The target is a viral glutaredoxin.

Target sequence: MKIEIYGIPEELFKCPGCIAAVDFCKSYSFDYEFIPVLIKDESPIGFRYDIERIDECKTRANKDTRPRQYPQIFVDDKWIGGYQTFKEKYEAGEL

Starting nanobody, numbered sequentially rather than by an antibody scheme: QGQLVESGGGLVQPGGSLRLSCADAGDKSGLFFLAWYRQAPGKERELVARISDSGYIYYADFVKGRFTISRDNAKSTLYLQMNSLKPEDTAMYYCARIEVDLDAYYFHAYWGQGTRVTVSA

A model of the two together, with the target as the first chain:
């Protein structure tokens, strides 16, 4: 099972769903990749959105608009949605 | 929009302490963080510390445990306790509110006018 999590790194903002998704994967020893959509830079603010990763996420999810919520989770290249949907589908054996 | 007003700057000797304050009267709905930035003469503005609306804190590496960011939500006030001050800490210190815009995918920064900190023998 290949799990990819587009999300906001906790050292930049608190993203409870992102933290929960990572913790869920760790508790089951799943292999996962965390794909940051927010990255450090040298601007006066100190970070920026990774628009390329955000548009990649949109395209992979077959959506017309960029995500308004994170995390966005993929399992075996299929878009699942957020943490709650991922957890529910795993527990129902639907992944 | 609110206005950010800094205070507490001044002249101190190396090793001294200052406590900066920032009154923030702005509307704080949505996702945001509060931060202290500084700008020394001839240098670019740099992050000192930030605290998110959930209380998550980040410090720049040069702080090395010398400064503490905090806020008092009831008073809408952000603080920076600065200890063990060094001459290289001499700068204009700015309070900022950084608002997250997930519709446009950028950050909107609101800046105060700044308070001057001078560390010299």
């Amino acid at each position: 099972m290949k799990i990819e999590i587009y999300g906001i790194p906790e050292e930049l903002f608190k993203c409870p769903g992102c933290i929960a998704a990572v913790d869920f994967c760790k508790s089951y020893s799943f292999d996962y990749e965390f794909i940051p959509v927010l990255i450090k830079d040298e601007s006066p603010i100190g970070f920026r959105y990774d628009i390329e990763r955000i548009d990649e996420c949109k395209t992979r999810a077959n959506k017309d608009t960029r995500p308004r919520q994170y995390p966005q989770i993929f399992v075996d290249d299929k878009w699942i949605g957020g943490y709650q949907t991922f957890k529910e589908k795993y527990e129902a054996g639907e992944l | 929009q609110g206005q950010l007003v800094e205070s507490g700057g001044g002249l101190v000797q190396p090793g001294g302490s200052l406590r900066l304050s920032c009154a923030d009267a702005g509307d704080k709905s949505g996702l945001f963080f509060l931060a202290w930035y500084r700008q020394a003469p001839g240098k670019e503005r740099e992050l000192v510390a930030r605290i998110s609306d959930s209380g998550y804190i980040y410090y720049a590496d040069f702080v090395k445990g010398r400064f503490t960011i905090s806020r008092d939500n009831a008073k809408s006030t952000l603080y920076l306790q600065m200890n063990s001050l060094k001459p290289e800490d001499t700068a204009m210190y700015y309070c900022a509110r950084i608002e997250v815009d997930l519709d446009a995918y950028y950050f909107h920064a609101y800046w105060g006018q700044g308070t001057r900190v001078t560390v010299s023998a």

All structures and binding effects described here are computed, not measured in a laboratory.

## Mutant 1: three CDR3 positions

Carrying L102W/D103Y/Y106W, the binder is predicted to bind about as well as the starting sequence, which remains the working design. Trp102 extends beyond target Tyr49 to Ile8, Val37, Leu38, Arg68 and Tyr70, and the Trp106 backbone hydrogen-bonds to target Tyr49. However, Tyr103 gives up the salt bridge to target Arg68, and binder Tyr105 loses its packing against target Tyr70. Gains and losses may cancel.

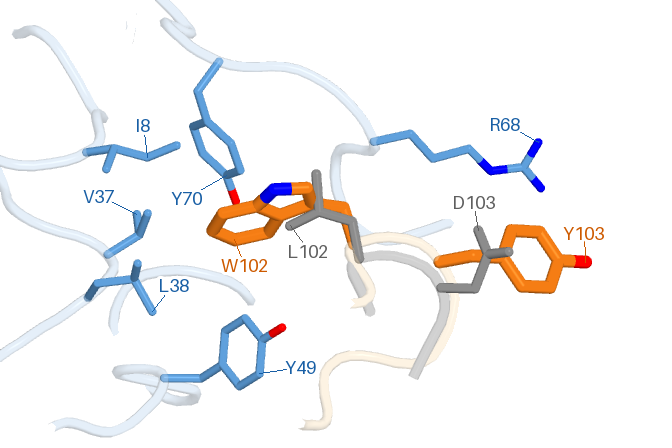
L102W and D103Y near target Leu38, Tyr49, Arg68 and Tyr70, with old side chains gray, new ones orange and target residues blue. Here and below, any dashes link polar atoms that lie close in one sampled model; a bond that most other predictions lack is treated as absent in the text.

## Mutant 2: CDR1 and CDR3

In the F32R/D101Y/A109K mutant, predicted binding is weaker than in the working design. The original residues only graze target Phe13, Tyr49 and Ile45, respectively. The mutant cannot be placed reliably on the target, so its contacts offer no explanation, and no single change can be blamed.

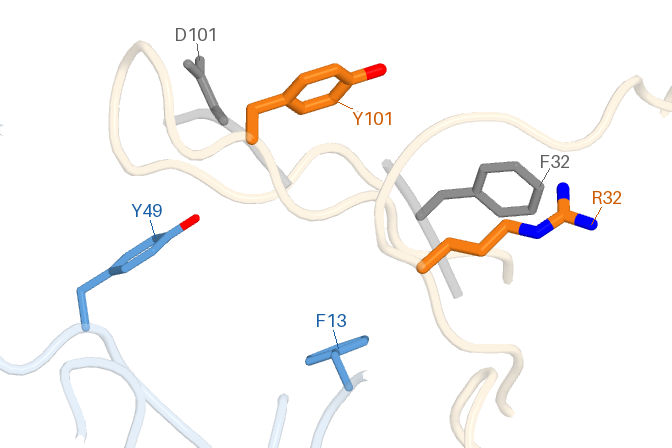
D101Y and F32R with target Tyr49 and Phe13.

## Mutant 3: CDR1 position 33

The F33S mutant is expected to bind more strongly than the working design, and replaces it. Phe33 lies against target Phe13 and Phe47, which serine hardly reaches. Binder Asp53 now meets target Lys14 and hydrogen-bonds to its backbone, while binder Ile98 reaches target Phe47. Removing the ring may let the neighboring loops settle closer.

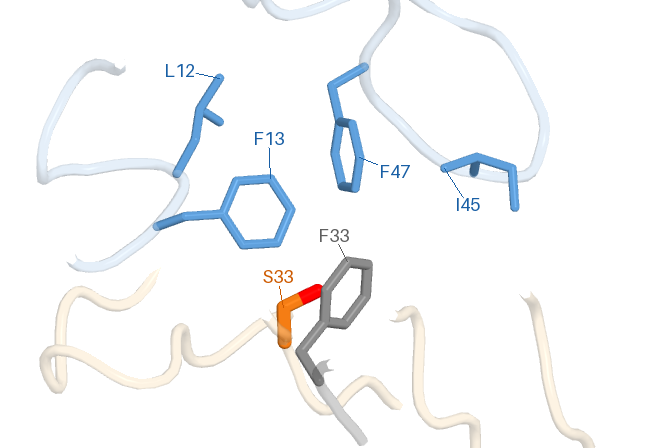
F33S with target Leu12, Phe13, Ile45 and Phe47.

## Mutant 4: CDR3 position 105

With Y105M, predicted binding deteriorates sharply relative to the working design. Tyr105 nestles among target Tyr49, Ile54, Arg66, Pro67 and Tyr70, hydrogen-bonding to Tyr70 and the Pro67 backbone. The mutant yields no dependable bound structure, plausibly because methionine supplies neither the ring nor the hydroxyl.

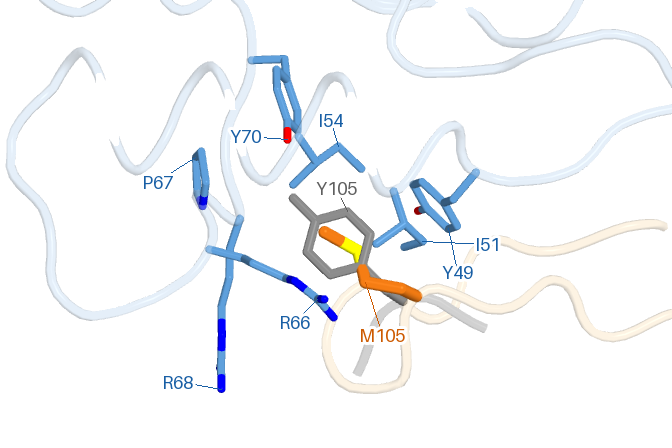
Y105M among target Tyr49, Ile54, Arg66, Pro67 and Tyr70.

## Mutant 5: CDR3 position 100

The V100W mutant is computed to bind the target less strongly than the working design. Tryptophan touches target Phe13 and Tyr49 just as valine does, while binder Ile98 loses target Phe47. The large ring finds no new partner and may crowd the loop.

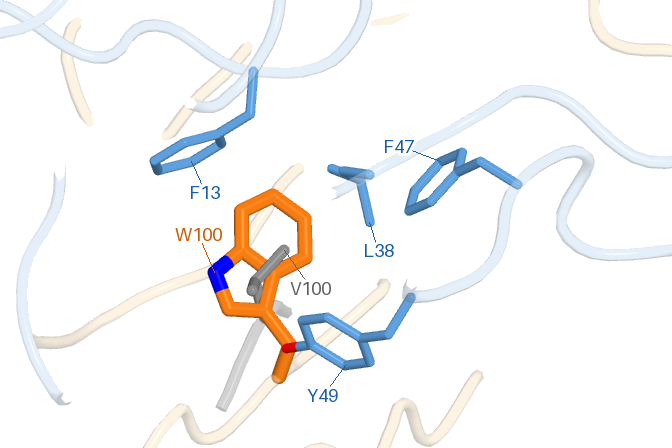
V100W with target Phe13, Leu38, Phe47 and Tyr49.

## Mutant 6: CDR3 position 109

Carrying A109V, the binder improves on the working design in predicted binding, and the change is kept. Alanine scarcely reaches target Ile45, whereas valine rests against it, and binder Arg50 gains a hydrogen bond to that residue's backbone. The added nonpolar bulk probably fills a gap beside this target loop.

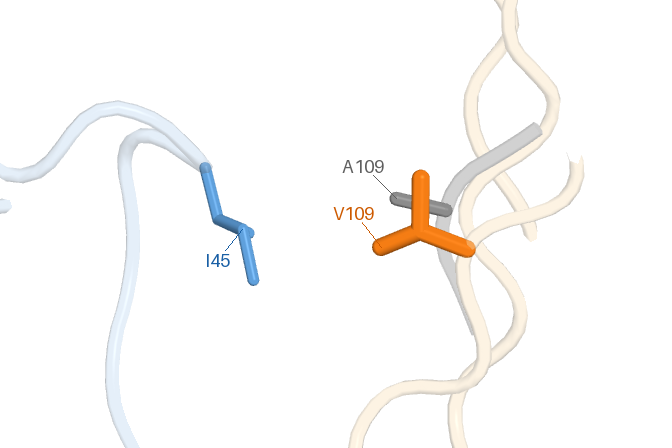
A109V beside target Ile45.

## Mutant 7: CDR2 and CDR3

In the R50Y/D53N/Y105R mutant, the modelled association is far weaker than in the working design. Arg50 and Asp53 originally hydrogen-bond to the target backbone at Ile45 and Lys14, and Tyr105 occupies the site around target Pro67 and Tyr70. No trustworthy complex emerges. Losing Tyr105 could suffice, given mutant 4, but the effects are not separated here.

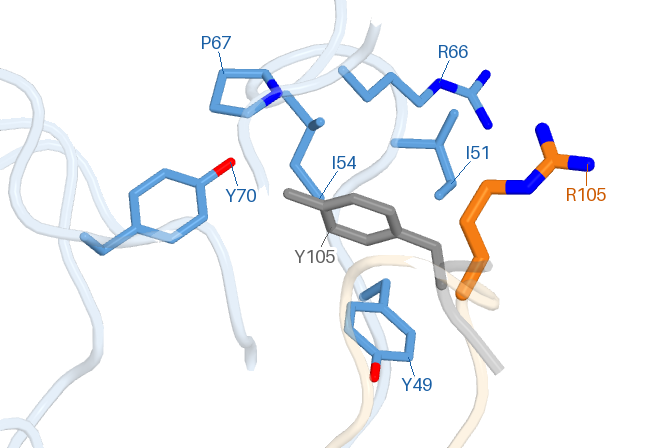
Y105R among target Tyr49, Ile54, Arg66, Pro67 and Tyr70.

## Mutant 8: all three CDRs

The L31M/S54A/V100L mutant is expected to show stronger binding than the working design, and all three changes are carried forward. Met31 keeps leucine's contact with target Phe13 and adds Ile8, Lys14 and Cys15. Ala54 stays against target Phe13 but gives up Lys14 and a hydrogen bond to the Glu10 backbone. Leu100 also retains target Phe13, exchanging Tyr49 for Leu38. A better nonpolar fit around Phe13 may underlie the joint gain.

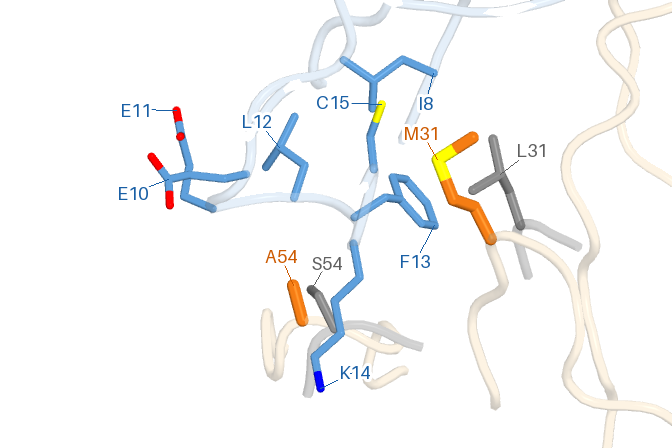
S54A and L31M with target Ile8, Glu10, Phe13, Lys14 and Cys15.

## Mutant 9: CDR2 position 52

With S52L, computed binding falls far below that of the working design. Ser52 hydrogen-bonds to the backbone of target Leu12 and touches Phe13. Leucine merely leans on Leu12, while binder Met31 and Ala54 lose target Cys15 and Phe13, respectively. Despite new contacts elsewhere, the result suggests a tight site suited to a small polar residue.

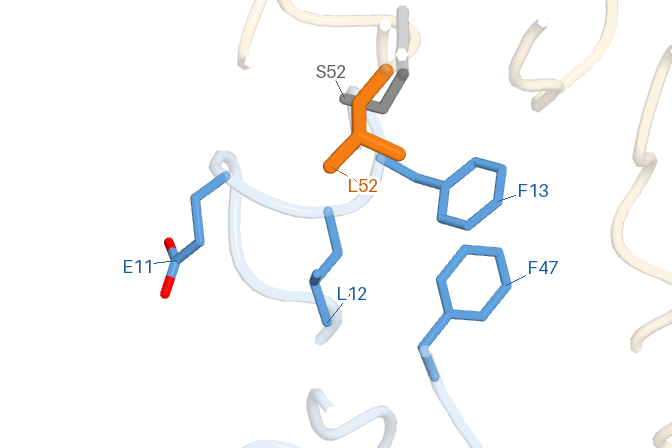
S52L with target Glu11, Leu12, Phe13 and Phe47.

## Mutant 10: positions 31, 54 and 106

The M31L/A54S/Y106R mutant is predicted to hold the target less strongly than the working design. Leu31 retains only target Phe13, while Ser54 regains its hydrogen bond to the target Glu10 backbone. Arg106 preserves the backbone bond to target Tyr49, but binder Ser52 loses its bond to target Leu12. Reduced reach at position 31 is a plausible contributor, though it is not isolated.

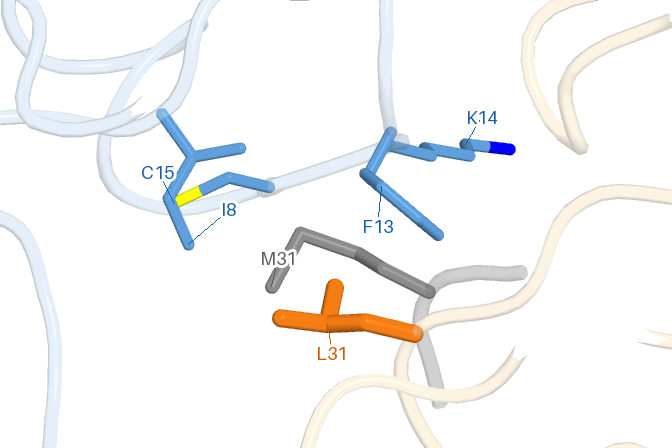
M31L with target Ile8, Phe13, Lys14 and Cys15.

## Mutant 11: positions 52, 98 and 107

Carrying S52M/I98V/F107W, the binder is severely impaired in predicted binding compared with the working design. Met52 lacks serine's hydrogen bond to the target Leu12 backbone. In CDR3, Val98 adds target Phe47, but Trp107 loses the contacts that phenylalanine makes with target Leu38 and Arg48. Either enlarged side chain could be responsible, and position 52 echoes mutant 9.

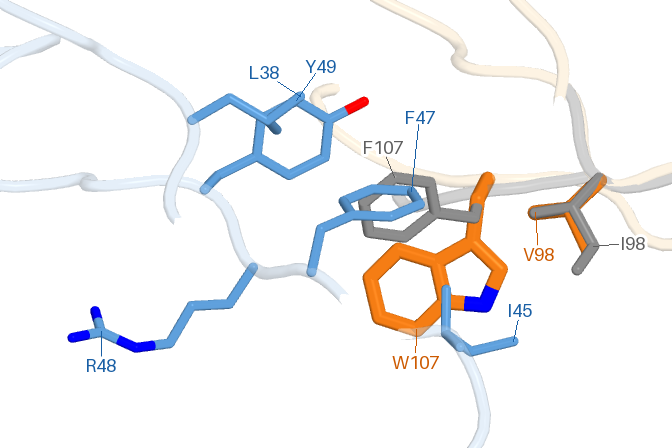
F107W and I98V with target Leu38, Ile45, Phe47, Arg48 and Tyr49.

## Mutant 12: positions 56, 104 and 106

In the Y56I/A104R/Y106A mutant, modelled binding is much weaker than in the working design. Tyr56 in CDR2 spans target Leu12, Lys40 and Phe47, whereas isoleucine meets only Glu11. Position 104 makes no lasting contact in either form, and Ala106 keeps the backbone bond to target Tyr49. This points toward the loss of Tyr56 without proving it.

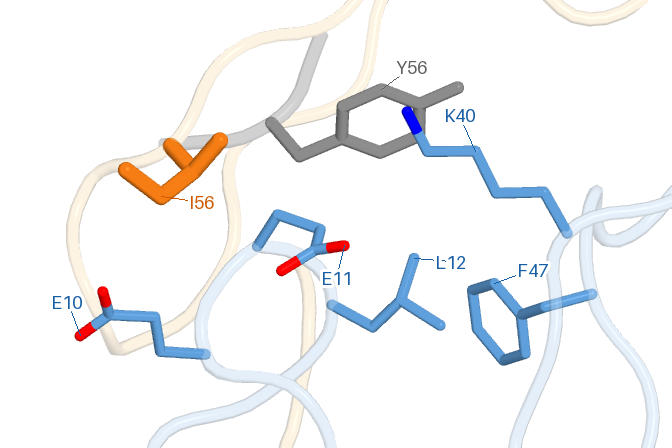
Y56I with target Glu11, Leu12, Lys40 and Phe47.

## Mutant 13: CDR1 position 32

The F32H mutant is expected to bind on par with the working design, which is retained. Both rings only brush target Phe13, so the added polarity probably matters little at this peripheral position.

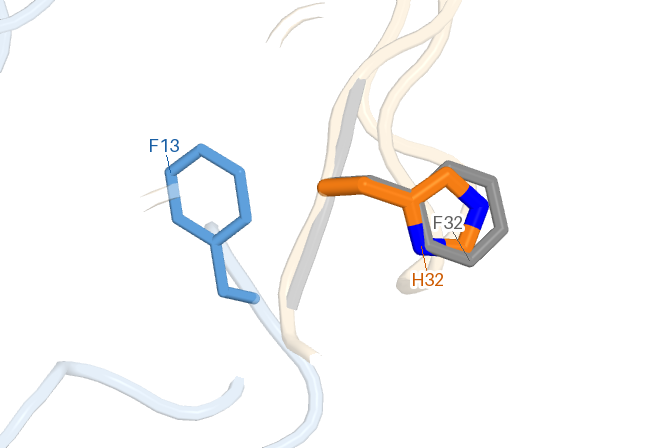
F32H beside target Phe13.

## Mutant 14: CDR1 position 31

With M31V, predicted binding declines relative to the working design. Valine keeps target Phe13 but loses Ile8, Lys14 and Cys15, and binder Ser52 no longer hydrogen-bonds to target Leu12. The short, branched side chain apparently cannot match methionine's reach.

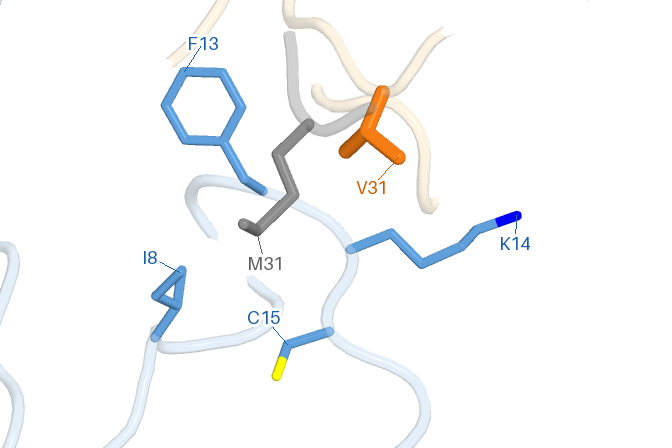
M31V with target Ile8, Phe13, Lys14 and Cys15.

## Mutant 15: CDR3 position 103

The D103Q mutant is computed to bind about as strongly as the working design and is not adopted. The salt bridge to target Arg68 gives way to a hydrogen bond and packing with the same residue, suggesting that the negative charge is dispensable.

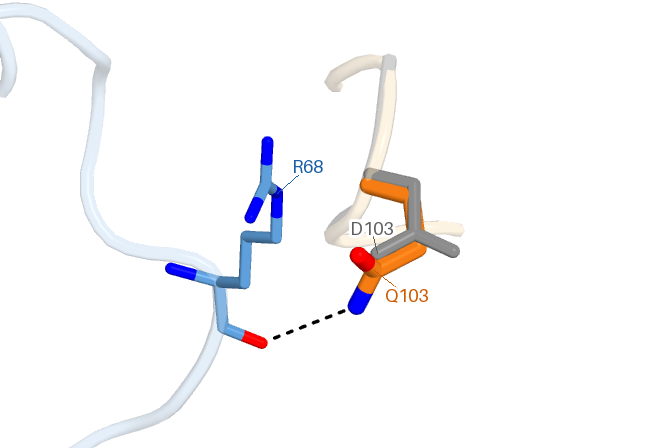
D103Q beside target Arg68.

## Mutant 16: serine at position 103

Carrying D103S, the binder is essentially unchanged in predicted binding, and the working design keeps Asp103. Serine makes only marginal contact with target Arg68. The salt bridge therefore seems to add little, perhaps because water competes for both charges.

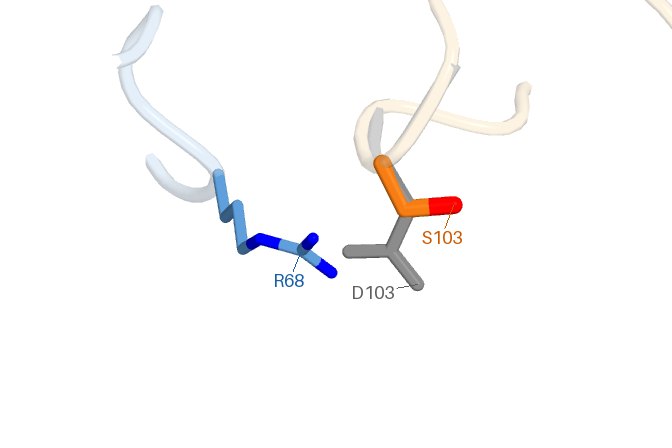
D103S beside target Arg68.

## Mutant 17: tryptophan at position 31

In the M31W mutant, the predicted interaction is far weaker than in the working design. Tryptophan retains target Ile8 and Cys15 and hydrogen-bonds to the Lys14 backbone, but leaves Phe13. Binder Ser52 also loses target Phe13, and binder Leu102 loses target Ile8. The rigid ring may disturb more than its new bond repays.

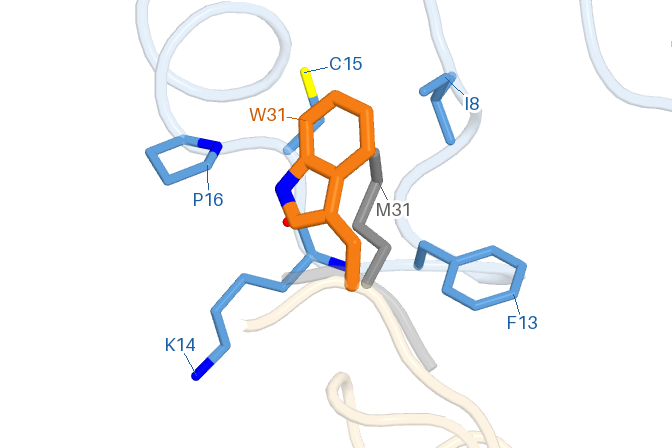
M31W with target Ile8, Phe13, Lys14, Cys15 and Pro16.

## Mutant 18: CDR3 position 101

The D101T mutant is expected to show weaker binding than the working design. Its backbone hydrogen bond to target Tyr49 persists, so the local contacts do not explain the decline. Binder Met31 loses target Lys14 and Cys15, and binder Leu102 loses target Ile8, which may reflect a shift in loop shape.

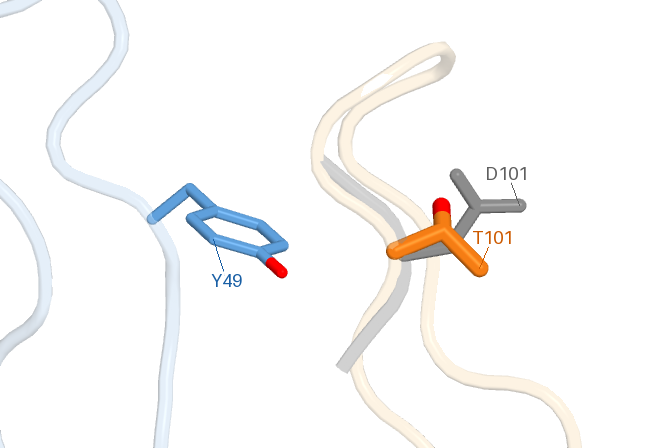
D101T beside target Tyr49.

## What the target favors

The best design overall is mutant 8, which carries L31M/F33S/S54A/V100L/A109V relative to the start. It is predicted to bind far better than the starting nanobody, with a confidently modelled interface.

Final sequence: QGQLVESGGGLVQPGGSLRLSCADAGDKSGMFSLAWYRQAPGKERELVARISDAGYIYYADFVKGRFTISRDNAKSTLYLQMNSLKPEDTAMYYCARIELDLDAYYFHVYWGQGTRVTVSA

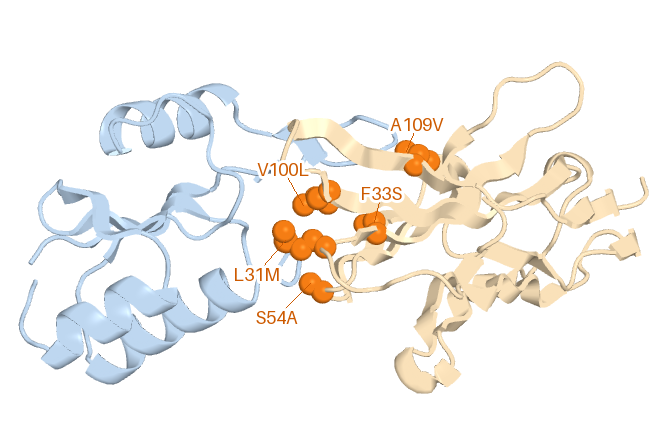
The final complex, with the target pale blue, the binder pale orange and side chains that differ from the start as orange spheres.

The predictions favor aromatic anchors on the binder. Tyr105 combines packing and hydrogen bonds at target Pro67 and Tyr70. Phe107 covers target Leu38, Ile45 and Phe47 through Tyr49, and Tyr56 bridges target Leu12, Lys40 and Phe47, although these two anchors are altered only alongside other changes.

Around target Phe13, fit appears to count for more than size. The favored binder residues are a long, flexible methionine at 31, a small residue at 33 and a hydrogen-bonding serine at 52, with Ala54 and Leu100 supported only in combination. Valine at binder position 109 is preferred to alanine near target Ile45. Binder Tyr37, Arg50 and Asp53 hydrogen-bond to the backbone of target loops, while the backbones of binder Asp101 and Tyr106 engage target Tyr49.

Binder position 32 tolerates histidine, and 103 tolerates glutamine or serine. The predictions argue against replacing Tyr105, putting tryptophan at 31 or 100, shortening Met31, enlarging Ser52 or exchanging Asp101 for threonine.